User: A tryptophan sits on a strand of my target, a DUF1902 domain-containing protein from Actinomycetaceae, in a site that also includes acidic helical residues. How does my nanobody meet it?

Target: MMTVEVARDRGWWIAHLTYAGQTYHTQGHTLRELREMIDDLFSFVCEDEGKPGSATATFRLRLVPLRRW

Starting nanobody: QVQLQESGGGLVQPGGSLRLSCAASGFTSSRYGLSWVRQAPGEGREWVSDINSRGGRTFYADSVKGRFTIARDNVKNTLYLLMDSLKSDDTAVYYCARGSPGDPVPFLELYEHWGQGTQVTVSS

Folding the sequences together gives this model.
């Protein structure tokens, strides 16, 4: 279980994930799309970037203010 | 050394089409999402479109949705923007840009590398 910080910006959901020393970002039009994009991003992190972990990991979303970016 | 070089701009009439290219070098382009951003005369930079590192997810600003298509070729390390149904409001310098690995976001402050731009002019 990992926490992903998310923010709402001008009609978009954006997410940021810090994992194994690297910060990654993604986006979506809705929270449902954003969850799909987070899953795809973590698959890329584990499979293409070679970071340790399982591509089937689960995520908790935490809404943060945009200024935290 | 990271380099991004746009090409394919020019003068077209309203309703016309153009294809922009962005040649990437100095990094493994399949690691990064890529973006198109434009700047009209006297205005700030406007995000246009994103494509994720694997090429399966694309996003567009409302002002270009349905008219522009972003694509990438990770073998050639090249990003494309296919522009159809061009309007005078599309007149701008078009930049390709790269942020962190994985997916881009429409948040220009996170873009670390920019090309020099290619001019697109739509006029009758």
């Amino acid at each position: 279980m990992m926490t992903v910080e998310v923010a709402r910006d001008r009609g978009w959901w954006i997410a940021h994930l810090t994992y194994a020393g690297q910060t990654y970002h993604t986006q979506g039009h809705t929270l449902r799309e954003l969850r799909e994009m987070i899953d795809d991003l973590f698959s890329f992190v584990c499979e293409d970037e070679g970071k340790p972990g399982s591509a089937t990991a689960t995520f908790r979303l935490r809404l943060v203010p945009l200024r935290r970016w | 050394q990271v380099q991004l070089q746009e090409s394919g701009g020019g003068l077209v009439q309203p309703g016309g089409s153009l294809r922009l290219s962005c040649a990437a070098s100095g990094f493994t382009s399949s690691r990064y999402g890529l973006s198109w951003v434009r700047q009209a005369p006297g205005e700030g930079r406007e995000w246009v479109s994103d494509i994720n590192s694997r090429g399966g997810r694309t996003f567009y600003a409302d002002s270009v949705k349905g008219r522009f298509t972003i694509a990438r070729d990770n073998v050639k390390n090249t990003l494309y923007l296919l522009m159809d149904s061009l309007k005078s409001d599309d007149t701008a310098v078009y930049y390709c840009a790269r942020g962190s690995p994985g997916d881009p976001v429409p948040f220009l402050e996170l873009y670390e590398h920019w090309g020099q731009g290619t001019q697109v002019t739509v006029s009758s």

Reply: Every structure and binding effect here is predicted; none is measured. Numbering runs sequentially along each chain, without an antibody scheme.

That tryptophan, target W12, lies against the binder's framework residues W47 and F59 and against P106 of CDR3. The CDR3 loop also follows the target strand from Q22 to Q27. Binder R31 in CDR1, with R54 and R57 in CDR2, forms salt bridges to the acidic helical surface.

User: Taking this as the parent sequence, what is the expected outcome of S53K with P106G?

Reply: Binding is likely much impaired. In the parent, binder P106 rests on target W12 and Q27, while S53 in CDR2 only grazes target F44. The mutant has no reliable pose. Glycine may cost both the packing and the stiffness of proline's ring, but the lysine could also contribute.

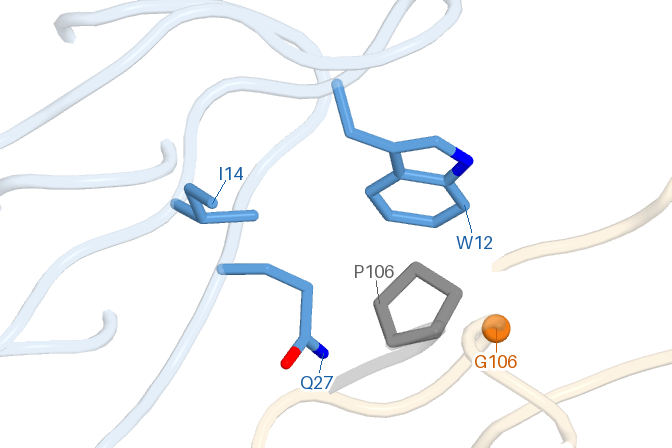
P106G beside target W12, I14 and Q27, with the old side chain gray, the new one orange and target residues blue. In every panel, a dashed line is a polar contact in that particular model; a bond that most other predictions lack is treated as absent in the text.

User: Should L110Y bind worse than the parent sequence?

Reply: No, it should bind about the same. In CDR3, L110 touches target H25 and W69. Tyrosine keeps W69 and trades H25 for a hydrogen bond to target D9. Contacts elsewhere come and go, perhaps balancing out, and the parent stays.

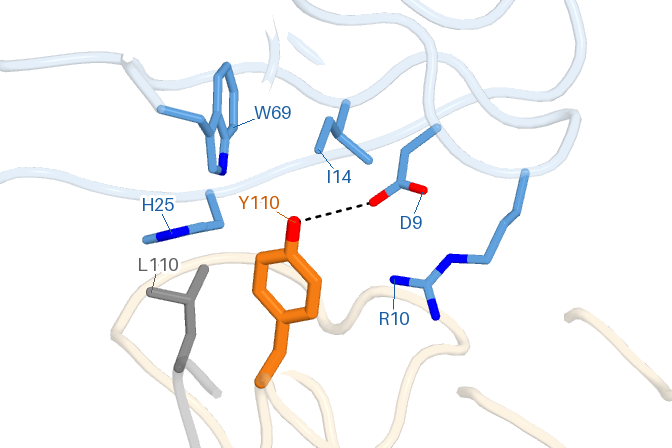
L110Y near target D9, H25 and W69.

User: Is the P101R, D103T mutant a tighter or a looser binder?

Reply: Looser, by prediction. In the parent's CDR3, P101 lies against target Q22 and Y24, and D103 hydrogen-bonds to target T26. The mutant cannot be placed with confidence. A long, flexible arginine may fit poorly where a compact ring sits, though the two mutations cannot be separated.

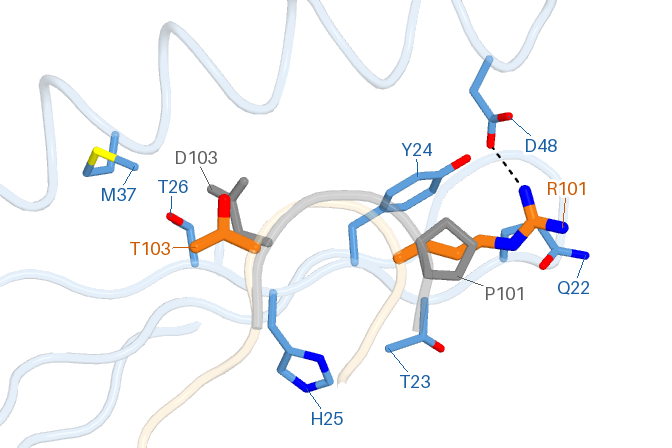
P101R and D103T along target Q22, Y24 and T26.

User: Should F59V count as a gain-of-binding mutation?

Reply: No, it is predicted to lose binding. The framework's F59 spans target W12, Q27, H29, E33 and M37. Valine's contacts are uncertain, but a short, branched side chain probably cannot bridge strand and helix as the ring does.

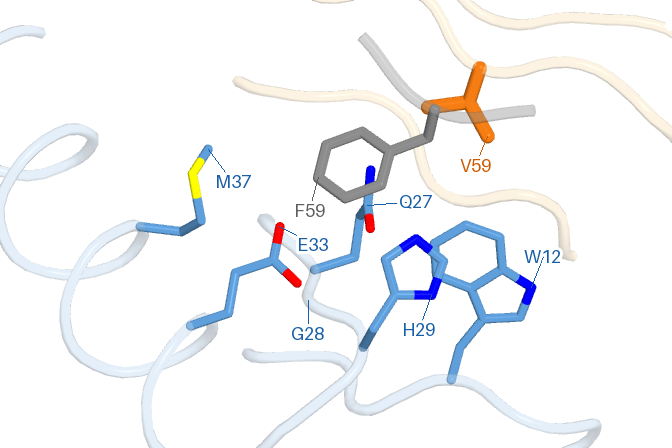
F59V among target W12, Q27, E33 and M37.

User: Does F59L with P101T retain less affinity than the parent sequence?

Reply: Yes, it is expected to retain far less. No dependable pose emerges. Leucine remains hydrophobic but offers no flat face to target W12, and threonine replaces the ring lying on target Q22 and Y24. Either change could be responsible.

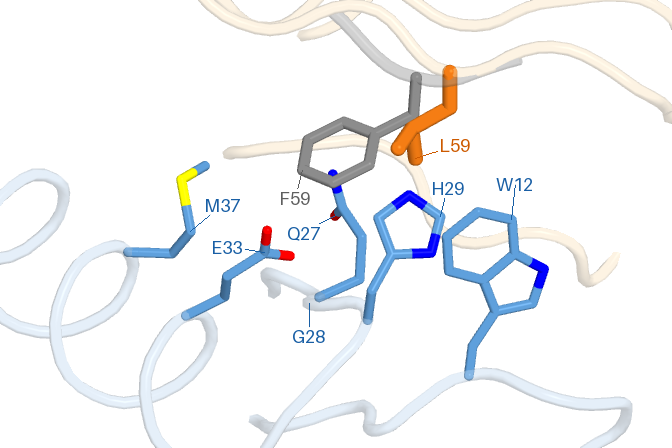
F59L facing target W12, Q27 and M37.

User: What's the likely effect of F59H with F107N?

Reply: Likely a gain in binding, and this mutant becomes the parent sequence. Binder H59 keeps a ring against target W12, Q27 and M37, gives up H29, and hydrogen-bonds to E33, which phenylalanine merely touches. In CDR3, position 107 exchanges packing on target W69 for a hydrogen bond to target D9. Both mutations offer a donor to an acidic side chain, a plausible benefit, but this pair alone cannot apportion the credit.

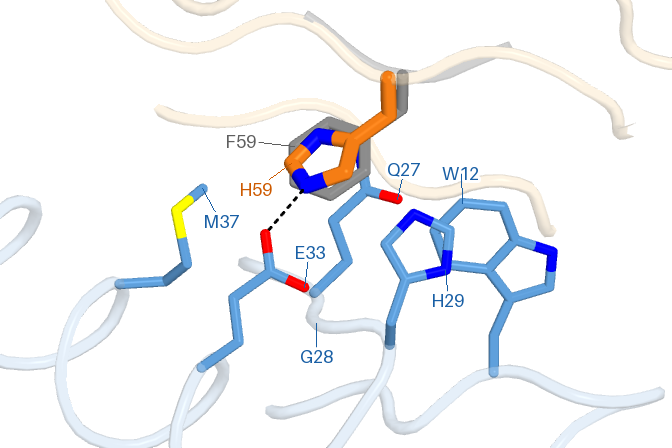
F59H with target W12, Q27, E33 and M37.

User: What outcome is expected for D103S with V105T?

Reply: Likely improved binding, so both mutations join the parent sequence. Binder S103 keeps the hydrogen bond and packing with target T26, though it loses a backbone bond to H25. Binder T105 touches only target H25, where valine also reaches I14 and T26. Nearby, binder P106 picks up target I14, while binder P104 and N107 lose their hydrogen bonds to target Q27 and D9. These contacts do not readily explain the gain; removing a negative charge near an acidic target may help.

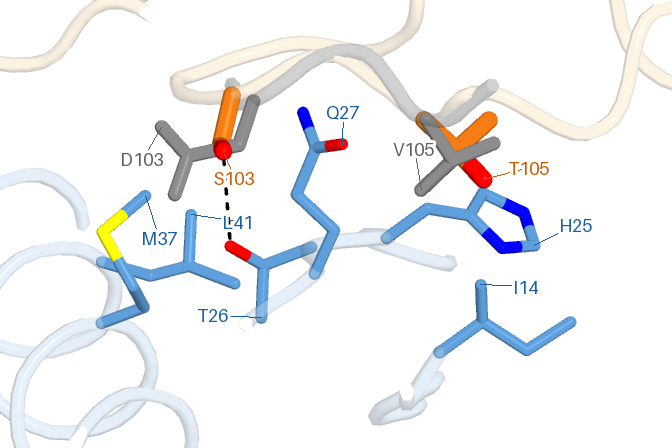
D103S and V105T beside target I14, H25 and T26.

User: Should S53T with T105N bind worse than this parent?

Reply: Yes, it should bind far worse. In the parent, binder S53 only brushes target F44, and T105 rests on target H25. Both replacements are a little larger and might crowd the interface, but without a trustworthy pose the cause stays open.

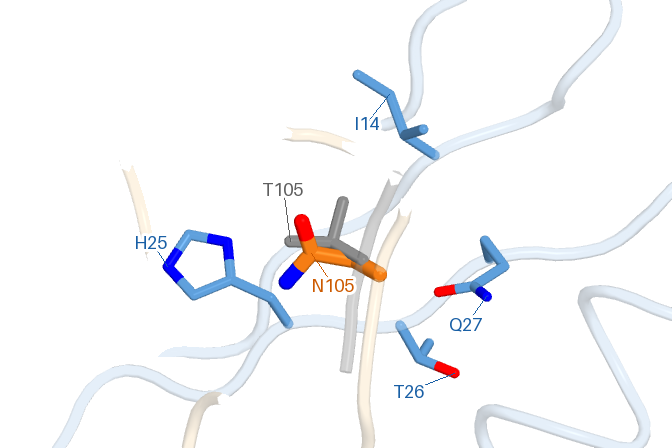
T105N near target I14, H25 and T26.

User: Is H59F with G102Y tighter or looser?

Reply: Looser, as modelled. Binder F59 regains target H29 but cannot hydrogen-bond to E33. In CDR3, G102 hardly reaches target L41 and F44, whereas tyrosine presses against both, along with Y24, V45, D48 and E49, and hydrogen-bonds to E49. Meanwhile binder R54 and S100 lose hydrogen bonds to target S43 and H25. A broader contact surface need not make a better design.

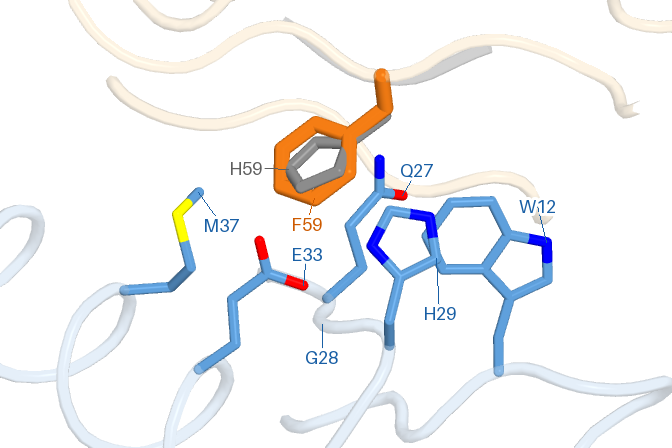
H59F among target W12, H29 and E33.

User: Is H59F with P104V a gain-of-binding mutant?

Reply: No, the predicted loss is large. Binder position 59 again loses its bond to target E33. In CDR3, P104 only skims the target strand, while valine makes backbone hydrogen bonds with target H25 and T26. However, binder D50, R54 and S100 lose hydrogen bonds to target Q27, S43 and H25, respectively, so the new strand pairing may come at the expense of the surrounding fit.

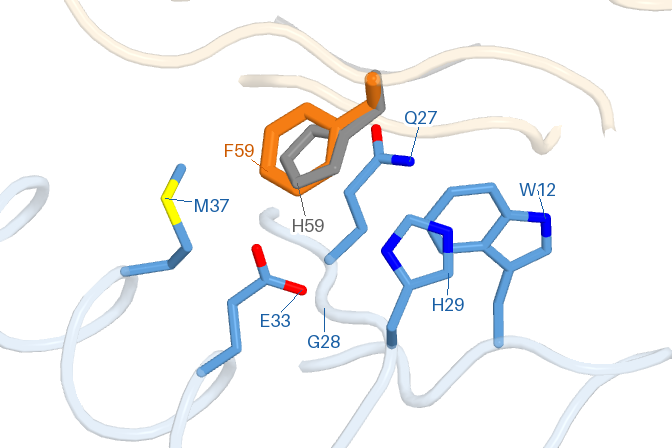
H59F beside target W12, Q27, E33 and M37.

User: Does P101Y with S103G retain less affinity?

Reply: Yes, far less is predicted. The mutations remove the proline lying on target Q22 and Y24 and the serine bonded to target T26. The new contacts are unclear, but losing a proline while adding a glycine could leave CDR3 too flexible.

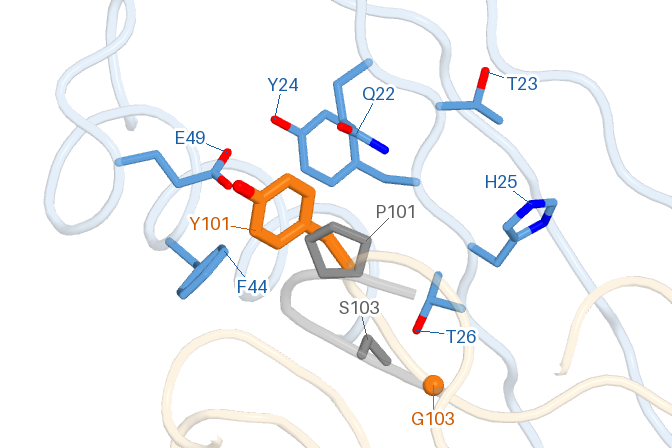
P101Y and S103G laid onto the parent's pose, near target Q22, Y24 and T26.

User: What's the likely effect of S30I with S100D?

Reply: Likely a large loss in binding. In the parent, S30 of CDR1 has only marginal contact with target F44, while S100 of CDR3 sits against target H25 and hydrogen-bonds to its backbone. The mutant's placement is unreliable. Aspartate lacks serine's hydroxyl donor and brings negative charge toward an acidic target, which may hurt, though isoleucine could share the blame.

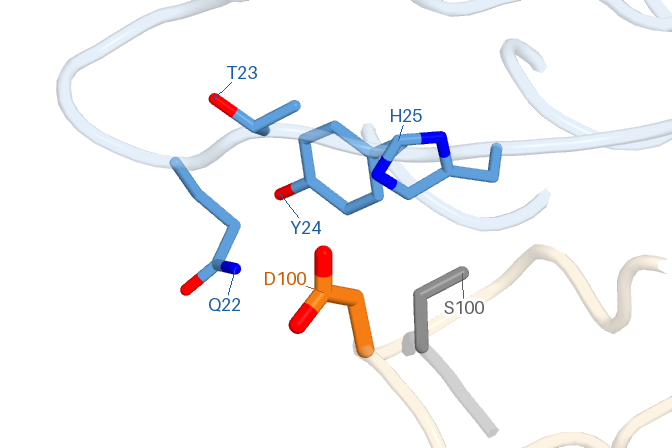
S100D laid onto the parent's pose, beside target Q22, Y24 and H25.

User: What is expected of H59F alone?

Reply: Likely impaired binding relative to the parent sequence. Phenylalanine keeps the packing on target W12, Q27 and M37 and adds H29, but meets E33 without a hydrogen bond. This isolates binder position 59. Since valine does worse than phenylalanine in the starting design, the spot seems to favor a flat ring, preferably one that can also bond to E33.

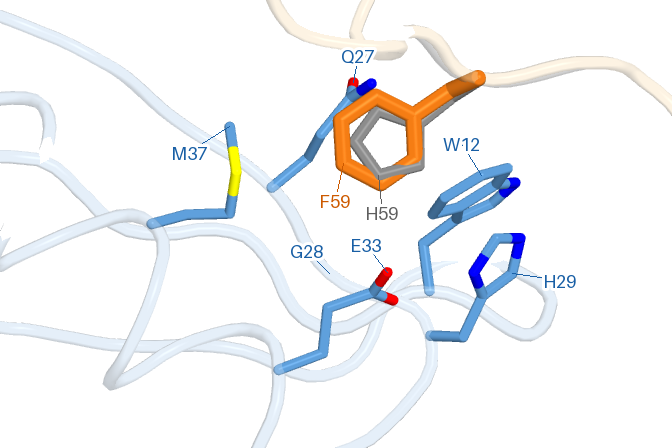
H59F with target W12, Q27, H29, E33 and M37.

User: Should G102L with N107P bind worse than the parent sequence?

Reply: Yes, far worse by prediction. Both binder residues make only glancing contact in the parent, G102 with target L41 and F44, and N107 with target D9, I14 and W69. With no credible mutant pose, contacts explain little. Removing glycine and inserting proline each restrict the backbone, possibly distorting CDR3.

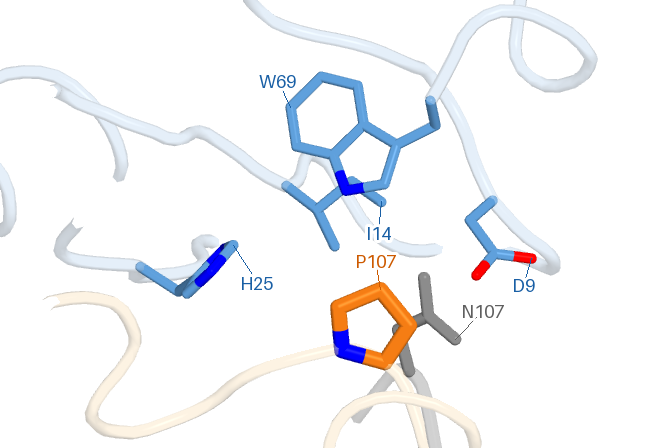
N107P laid onto the parent's pose, near target D9, I14 and W69.

User: Is P101M with P104H tighter or looser?

Reply: Much looser, as computed. Binder P101 loses its ring against target Q22 and Y24, and a bulkier histidine replaces P104 at the edge of target H25, T26 and Q27. Where the new side chains settle is uncertain; crowding or a changed loop shape could be the cause.

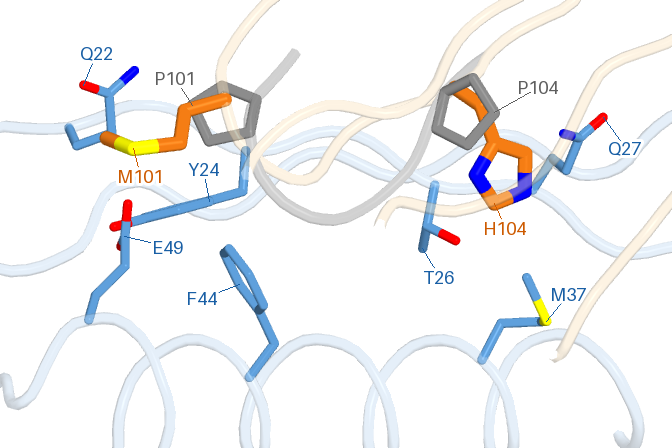
P101M and P104H laid onto the parent's pose, beside target Q22, Y24, T26 and Q27.

User: Should P104A count as a gain-of-binding mutation?

Reply: Yes, it is predicted to gain binding, and it is carried forward. Where the parent's proline scarcely meets the strand, alanine makes a backbone hydrogen bond to target Q27. Binder N52 gains a hydrogen bond to target D40 as binder R57 loses its salt bridge there. Binder N107 settles on target I14, and binder T105 leaves target H25. A small side chain without proline's constraint may let the loop seat better. Valine and histidine may be too bulky here, though neither appears alone.

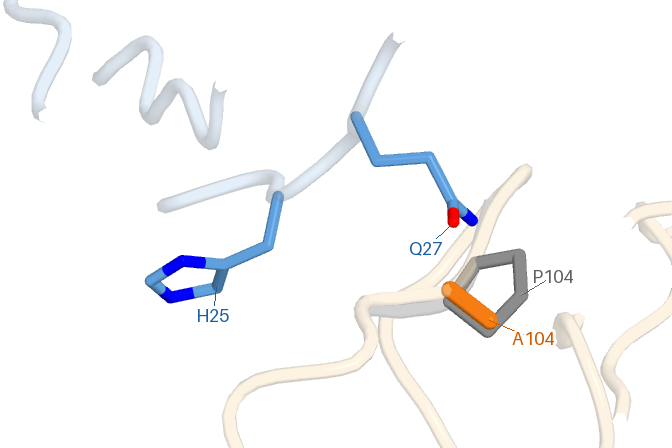
P104A next to target H25 and Q27.

User: Which design comes out best, and what does this target want from a binder?

Reply: The best carries F59H, D103S, P104A, V105T and F107N. It is predicted to bind far better than the starting nanobody, with a confidently modelled interface.

Final nanobody: QVQLQESGGGLVQPGGSLRLSCAASGFTSSRYGLSWVRQAPGEGREWVSDINSRGGRTHYADSVKGRFTIARDNVKNTLYLLMDSLKSDDTAVYYCARGSPGSATPNLELYEHWGQGTQVTVSS

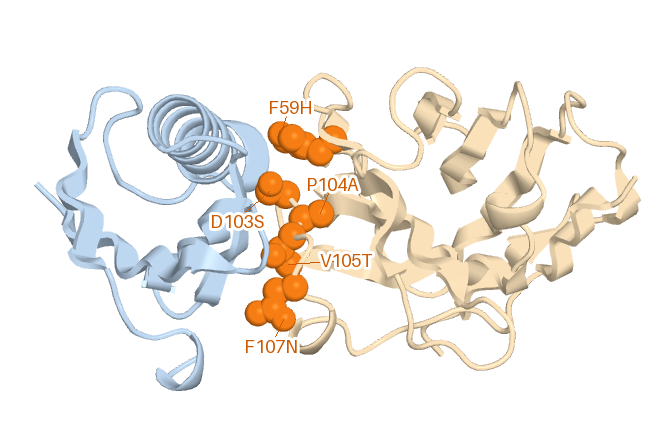
The whole final complex, with the target pale blue, the binder pale orange and side chains that differ from the start as orange spheres.

The predictions favor surrounding target W12 with rings, supplied by binder W47, H59 and P106. Histidine is the best residue tried at 59, apparently because it combines packing with a hydrogen bond to target E33. On the helical surface, the favored design keeps binder R54 paired with target E47 and D48, binder N52 bonded to target D40, and binder R57 against target M37, although no mutation tests those positions.

Along the target strand from Q22 to Q27, the predictions favor compact CDR3 residues: serines at 100 and 103 for hydrogen bonding, proline at 101 for packing, and alanine at 104. Polar T105 and N107 belong to favored pairs, so their separate worth is unknown.

They disfavor a short aliphatic side chain at binder position 59. Mutants that replace P101 or P106, enlarge S53 or G102, or put an acid at 100 also fare worse, though each carries a second mutation that may share the cost.